Engineer: The target is an FHA domain-containing protein from Trebonia.

Target sequence: MDFSFARAFKQRRKCWHYQWVATLIERLAQVAYEAYRAALPTPALLWEDLTKQERQAWKAAVTAVAGQTGGTLTDAPSGRSLVIQLGEQRHTFRADFTVGREGRLTIDDDFASGQHARFLTVRGLWYVEDLDSTNGTTLNGRPILSVQLLKKRDKIRIGQTVMTVVSV

Starting minibinder: MSSKDLKKAYDKAAKHLGVDGFDKAKKENDKRLDKYEKKLEKMKDKKKADRLMDEAEKKYGKPSPDILKDLDERAKKFR

Predicted starting complex, target first:
Amino acid sequence: MDFSFARAFKQRRKCWHYQWVATLIERLAQVAYEAYRAALPTPALLWEDLTKQERQAWKAAVTAVAGQTGGTLTDAPSGRSLVIQLGEQRHTFRADFTVGREGRLTIDDDFASGQHARFLTVRGLWYVEDLDSTNGTTLNGRPILSVQLLKKRDKIRIGQTVMTVVSV
Amino acid sequence: MSSKDLKKAYDKAAKHLGVDGFDKAKKENDKRLDKYEKKLEKMKDKKKADRLMDEAEKKYGKPSPDILKDLDERAKKFR
Repeated sequence: MDFSFARAFKQRRKCWHYQWVATLIERLAQVAYEAYRAALPTPALLWEDLTKQERQAWKAAVTAVAGQTGGTLTDAPSGRSLVIQLGEQRHTFRADFTVGREGRLTIDDDFASGQHARFLTVRGLWYVEDLDSTNGTTLNGRPILSVQLLKKRDKIRIGQTVMTVVSV
Repeated sequence: MSSKDLKKAYDKAAKHLGVDGFDKAKKENDKRLDKYEKKLEKMKDKKKADRLMDEAEKKYGKPSPDILKDLDERAKKFR
């Protein structure tokens, strides 16, 4: 009998709540990327110039950071280690490093550049970027064109050498 | 509330990045939606009501009942 316009609005409002939450997550991802970009020694793409896949990766990154520990914000993931598998060996890093024939992590690979790729830690997350290498860097079989977030079990190819993320 | 896990996730990331938390952003959004709802409680004219609902739809997008179902399905996949 008394189906008010407010009742119809309340149903739409319920849906709009979650749509609005997705917008907040995107804004947070943009803030995170812009902070990362500002810390780089060389200019990187603006948020609006990233691909949809890259923006989705940053959204996943901010969601993953928030979901890692439910009540341990005082234990923020500063100083988190990256463990990578290279052949039969595992390598652990707690700070930025380069990979290449002349990188901090040295690979014996004729198809790798001297300074081929860089692994970065920013605010408890780990990333990889290609350093304008001759043959490029791939992440899970896809060429990377900008900085990419690393996840457990990701596979990074540099030249003919494949590394696997064991933990991050 | 069903978004309790999302709130915790958002607040942790927001604190790390130095931006306002979920509750403040939610209060501002709720305040806007409350204004529409109050106007519609007193509204008798269907054309005016439709205009207000269209205005809100332009700001928030077309309402999608399936988004609630999709979020629920994603939560189940992590268990």

Analyst: All structures and binding outcomes here are computed predictions, with no measurements behind them.

Engineer: Would you keep the binder substitution Glu41Lys or drop it?

Analyst: Drop it; predicted binding suffers. Glu41, in the binder's second helix, rests against target Ala6. With lysine there is no reliable placement on the target, which that contact alone doesn't explain.

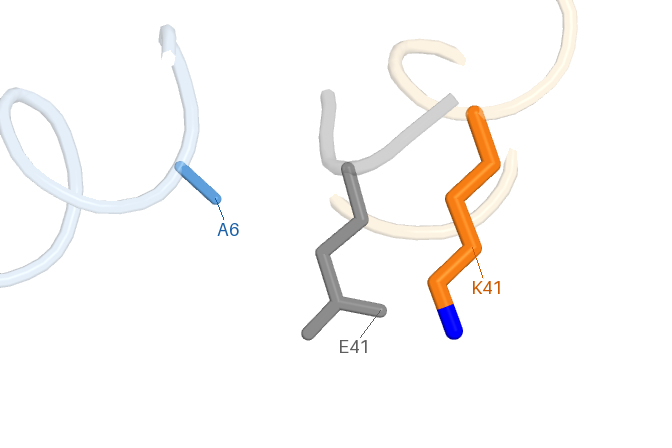
Glu41Lys is overlaid near target Ala6, with the old side chain gray, the new one orange and target residues blue. The close-ups each come from a single predicted structure, whose polar contacts are dashed; the discussion ignores those that don't recur across predictions.

Engineer: Give a verdict on Lys12Ile + Glu37Gln: tighter, looser, or the same binding?

Analyst: Looser, by prediction. Lys12 in the first helix touches target Ala66, while Glu37 in the second lies against target Phe9 and forms salt bridges with Lys10 and Arg13. The variant's placement is uncertain. Neutral glutamine cannot make those bridges, a plausible cause, though isoleucine may contribute.

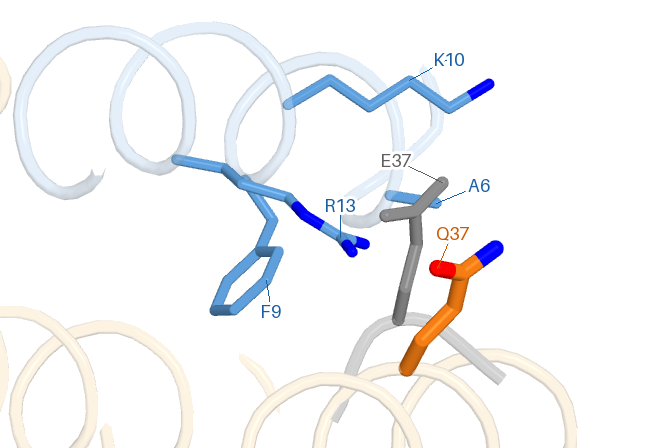
Glu37Gln is overlaid among target Ala6, Phe9, Lys10 and Arg13.

Engineer: Would Glu41Lys + Lys62Met be a gain or a loss?

Analyst: A predicted gain, making this the parent. Lys41 keeps the contact with target Ala6. In a binder loop, Met62 packs against target Gln19, replacing Lys62's backbone hydrogen bond to it. The binder shifts, losing some contacts while its Asp54 and Glu57 gain salt bridges to target Arg12. Since Glu41Lys alone fares worse, methionine probably supplies the benefit, by itself or together with Lys41.

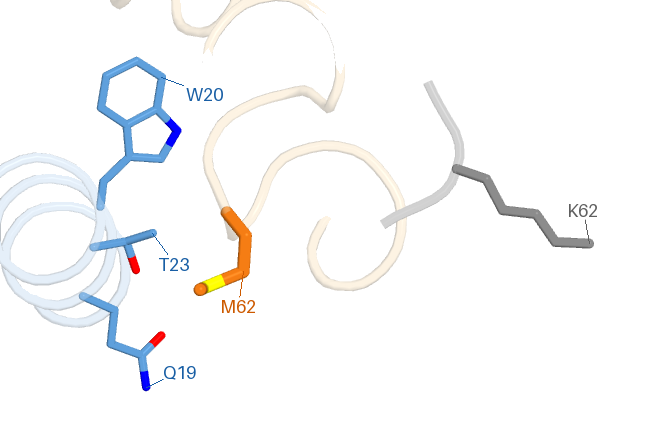
Lys62Met is overlaid near target Gln19, Trp20 and Thr23.

Engineer: Would Ala25Val + Met43Ile make the binder worse or better?

Analyst: Neither, the predictions say, so the parent stays. Ala25 in the second helix meets target Trp20, whereas valine finds no lasting partner. At loop position 43, both side chains only graze target Phe5. Contacts gained elsewhere may offset the losses.

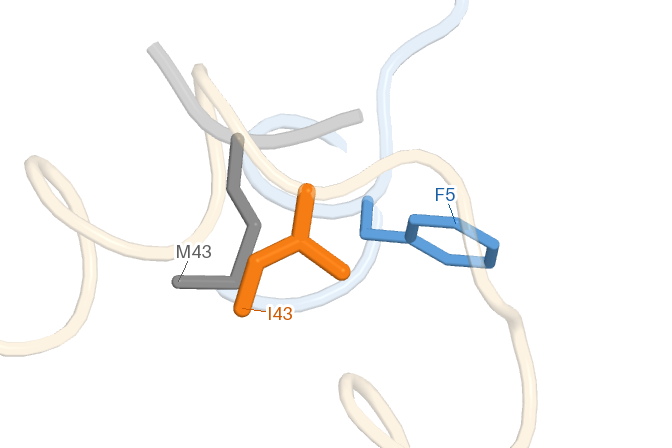
Met43Ile is shown beside target Phe5.

Engineer: Keep or drop Leu33Trp + Arg79Lys?

Analyst: Drop it; modelled binding suffers badly, with no dependable docking. Leu33 in the second helix nestles among target Phe9, Arg13 and Trp16, where tryptophan may be too bulky. Terminal Arg79 bridges to target Glu34 and Glu48, and lysine keeps the charge but changes the geometry. Either could be responsible.

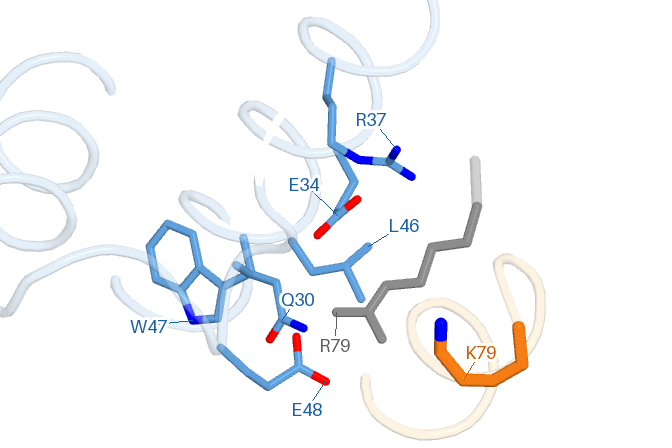
Arg79Lys is overlaid among target Gln30, Glu34, Arg37, Leu46, Trp47 and Glu48.

Engineer: Tighter, looser, or the same with Asp34Leu?

Analyst: Looser in the model. Asp34, on the second helix, forms a salt bridge with target Arg13, while leucine makes no persistent contact. This single substitution suggests that the charge pairing matters.

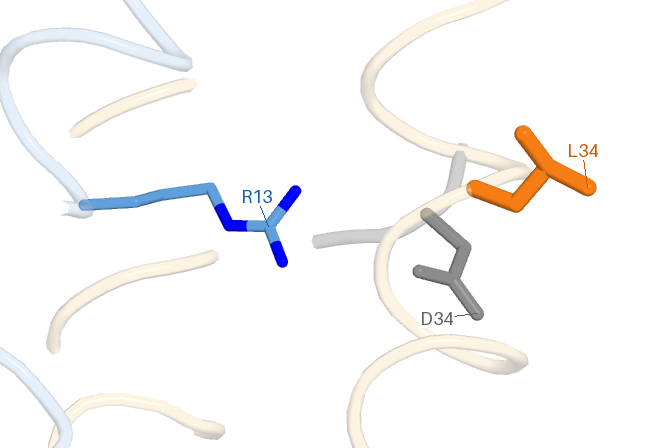
Asp34Leu is shown beside target Arg13.

Engineer: Is Lys26Glu + Asp54Asn a gain or a loss?

Analyst: Neither one, as computed, and it isn't carried forward. In the second helix, Glu26 retains lysine's packing on target Trp20 and adds a hydrogen bond to His17. In the third, Asn54 gives up the salt bridge to target Arg12, and binder Glu57 loses its bridge too. The effects may cancel.

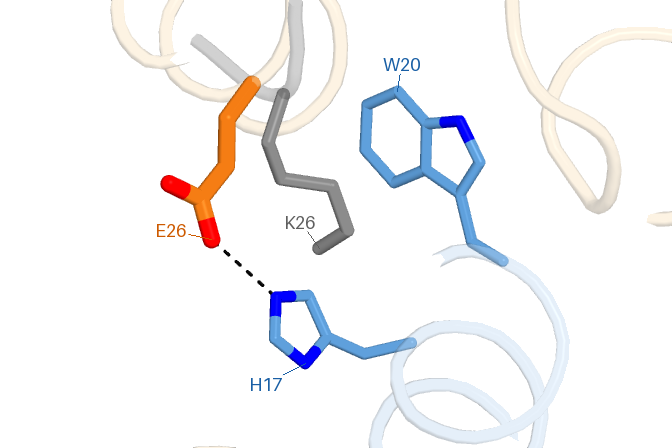
Lys26Glu is shown with target His17 and Trp20.

Engineer: Would Leu17Gln + Glu37Gln make it worse or better?

Analyst: Much worse, by prediction, with no convincing bound arrangement. Leu17 in the first helix makes a hydrophobic contact with target Leu28, which polar glutamine should suit poorly. Glu37Gln again removes the charge facing target Lys10 and Arg13. Their shares can't be separated.

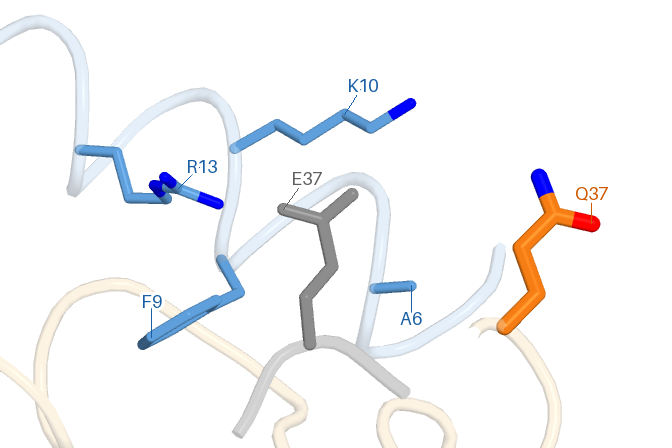
Glu37Gln is overlaid near target Ala6, Phe9, Lys10 and Arg13.

Engineer: Would you keep Leu40Phe + Phe78Asn?

Analyst: Drop it; expected binding falls sharply, and the placement becomes unreliable. Leu40 in the second helix sits against target Phe5, Ala6 and Phe9, where a ring might crowd. Phe78 in the fourth covers target Glu34, Ala35 and Ala38, which small, polar asparagine would probably do poorly.

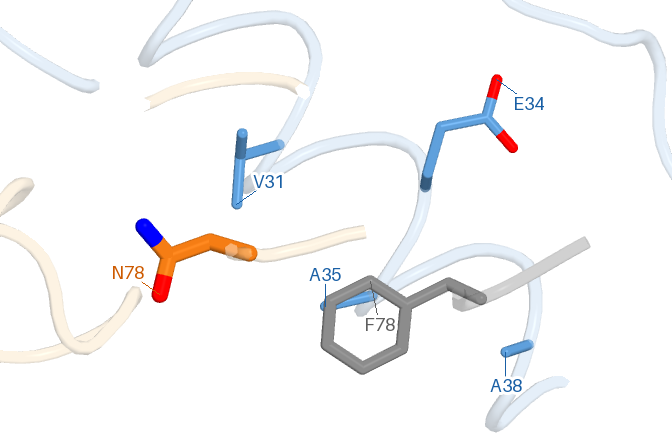
Phe78Asn is overlaid near target Val31, Glu34, Ala35 and Ala38.

Engineer: Your verdict on Asp30Arg + Ala49Leu?

Analyst: Far looser in the prediction, which finds no trustworthy complex. Asp30 in the second helix pairs with target Arg13, so arginine would turn attraction into repulsion. Ala49 in the third touches target Phe5 and may lack room for leucine. Both could contribute.

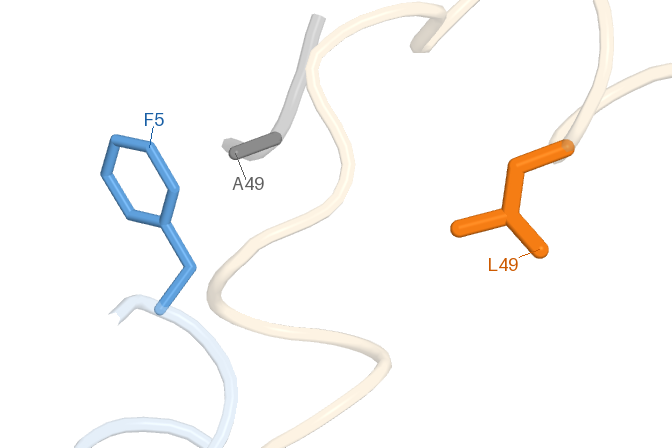
Ala49Leu is overlaid beside target Phe5.

Engineer: A gain or a loss for Asp5Ala + Leu40Ala?

Analyst: A large predicted gain, and this becomes the parent. Position 5, in the first helix, has no stable target contact before or after. Ala40 keeps target Phe9 but releases Phe5 and Ala6. Binder Tyr10, Ala13 and Val19 gain contacts with target Gln68, Val65 and Ala66 respectively, while binder Asp30 loses its salt bridge. Less bulk at 40 may let the binder settle better, or alanine at 5 may stabilize its helix; neither substitution is tried alone.

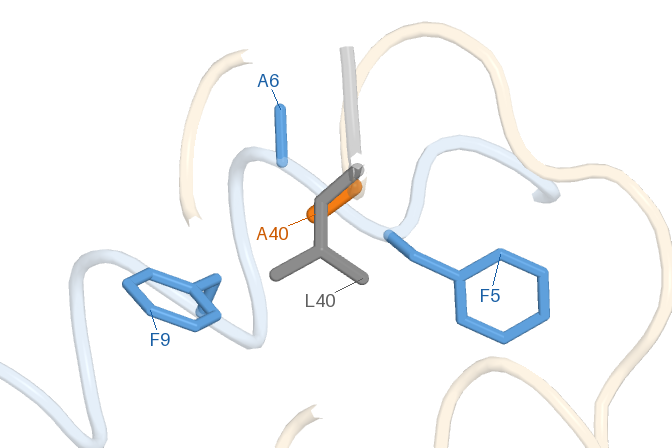
Leu40Ala is overlaid near target Phe5, Ala6 and Phe9.

Engineer: Worse or better with Glu37Asn + Asp45Val?

Analyst: Much worse, as modelled, with docking left uncertain. Asp45, in a binder loop, only brushes target Phe5, so the likelier cause is losing Glu37's bridges to target Lys10 and Arg13. Every variant neutralizing position 37 fares worse, though always with a second substitution.

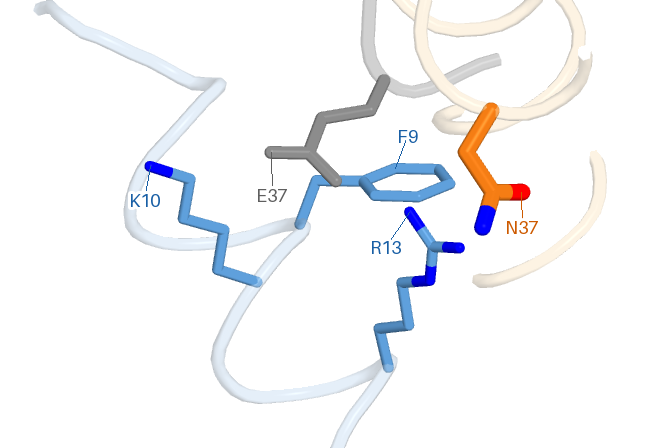
Glu37Asn is overlaid among target Phe9, Lys10 and Arg13.

Engineer: Keep or drop Lys41Pro?

Analyst: Drop it; predicted binding suffers greatly. Lys41 touches target Ala6, and the proline variant has no credible placement. Proline lacks the backbone hydrogen a helix needs, so it probably distorts the second helix near Glu37.

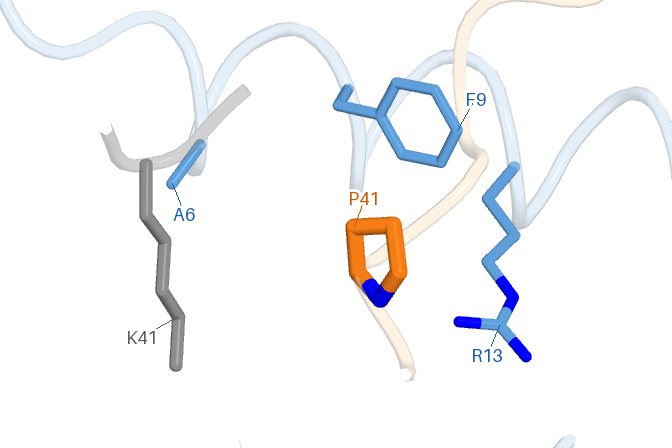
Lys41Pro is overlaid near target Ala6, Phe9 and Arg13.

Engineer: Tighter, looser, or the same for Glu57Arg?

Analyst: Far looser, by computation. Glu57 in the third helix bridges to target Arg12 and lies against Trp16. The variant has no well-defined bound position, plausibly because an opposite-charge pair gives way to two repelling arginines.

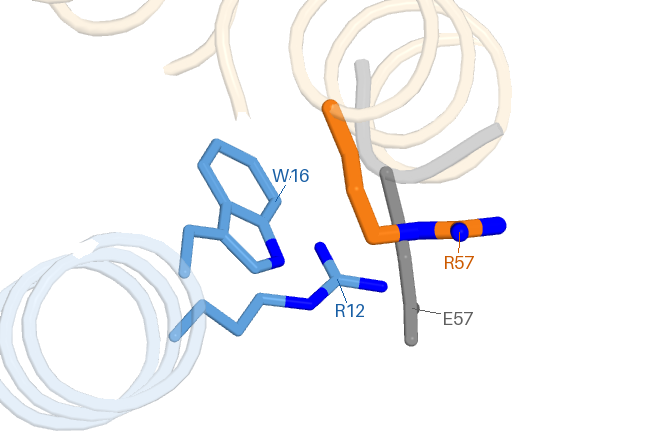
Glu57Arg is shown with target Arg12 and Trp16.

Engineer: Would Lys26Tyr be a gain or a loss?

Analyst: A gain in the model, so it becomes the parent. Lys26 by now hydrogen-bonds to target His17 and packs against His17, Trp20 and Leu73. Tyrosine preserves all that and adds target Thr72, its broad ring probably filling the site better while remaining able to hydrogen-bond. Binder Met1 and Leu6 also reach target Trp58, although the contacts just gained by binder Tyr10, Ala13 and Val19 disappear.

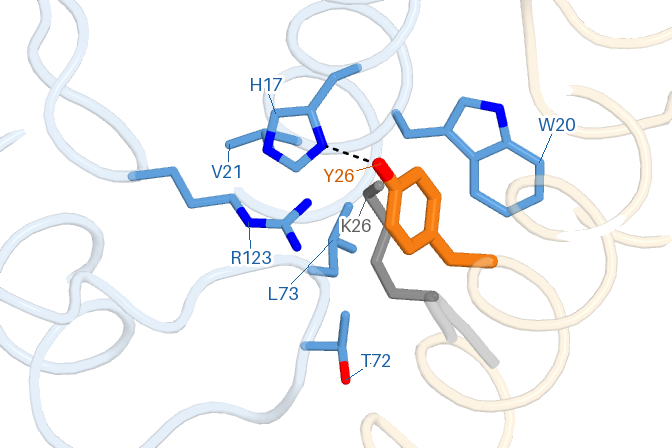
Lys26Tyr is shown among target His17, Trp20, Val21, Thr72, Leu73 and Arg123.

Engineer: Would Ala13Thr + Glu57Tyr make it worse or better?

Analyst: Much worse, the predictions say. Ala13 in the first helix fits against target Val31 and Ala32; threonine keeps only Val31, and binder Ala9 and Lys12 lose contacts. Tyr57 packs on target Arg12 and Trp16 and hydrogen-bonds to Arg13, but forfeits the salt bridge. That loss, crowding at 13, or both may be responsible.

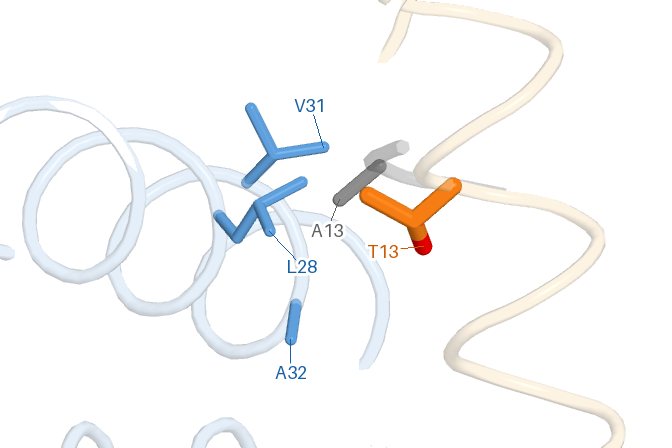
Ala13Thr is shown with target Leu28, Val31 and Ala32.

Engineer: Which design comes out best overall?

Analyst: The one carrying Asp5Ala + Lys26Tyr + Leu40Ala + Glu41Lys + Lys62Met. It is predicted to bind far better than the start, with a confidently modelled interface.

Final sequence: MSSKALKKAYDKAAKHLGVDGFDKAYKENDKRLDKYEKKAKKMKDKKKADRLMDEAEKKYGMPSPDILKDLDERAKKFR

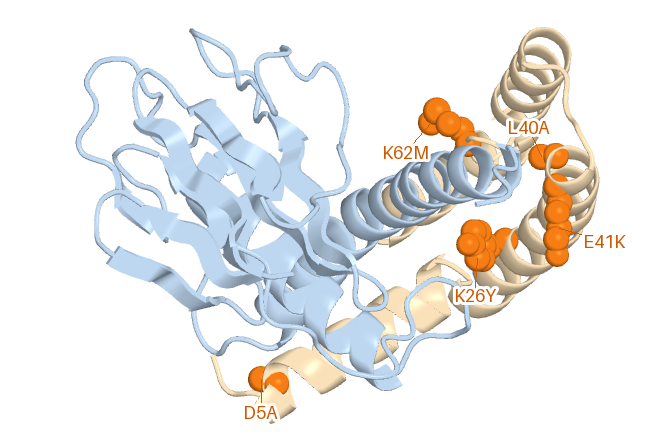
The whole final complex shows the target in pale blue, the binder in pale orange and side chains differing from the start as orange spheres.

Engineer: What does this target want from a binder?

Analyst: The predictions favor acidic side chains facing its basic patch: binder Asp34 at target Arg13, Glu57 at Arg12 and, on evidence from paired substitutions, Glu37 at Lys10 and Arg13 and Asp30 at Arg13. They also favor tyrosine at binder position 26, against target His17, Trp20, Thr72 and Leu73.

Less certainly, they favor nonpolar packing of the right size: binder Leu17 at target Leu28, Leu33 at Phe9 and Trp16, Met62 at Gln19, Phe78 at Ala35, and small alanines at binder positions 13, 40 and 49. Avoid neutralizing or reversing those key acids, adding bulk at the snug positions, or putting proline into the second helix.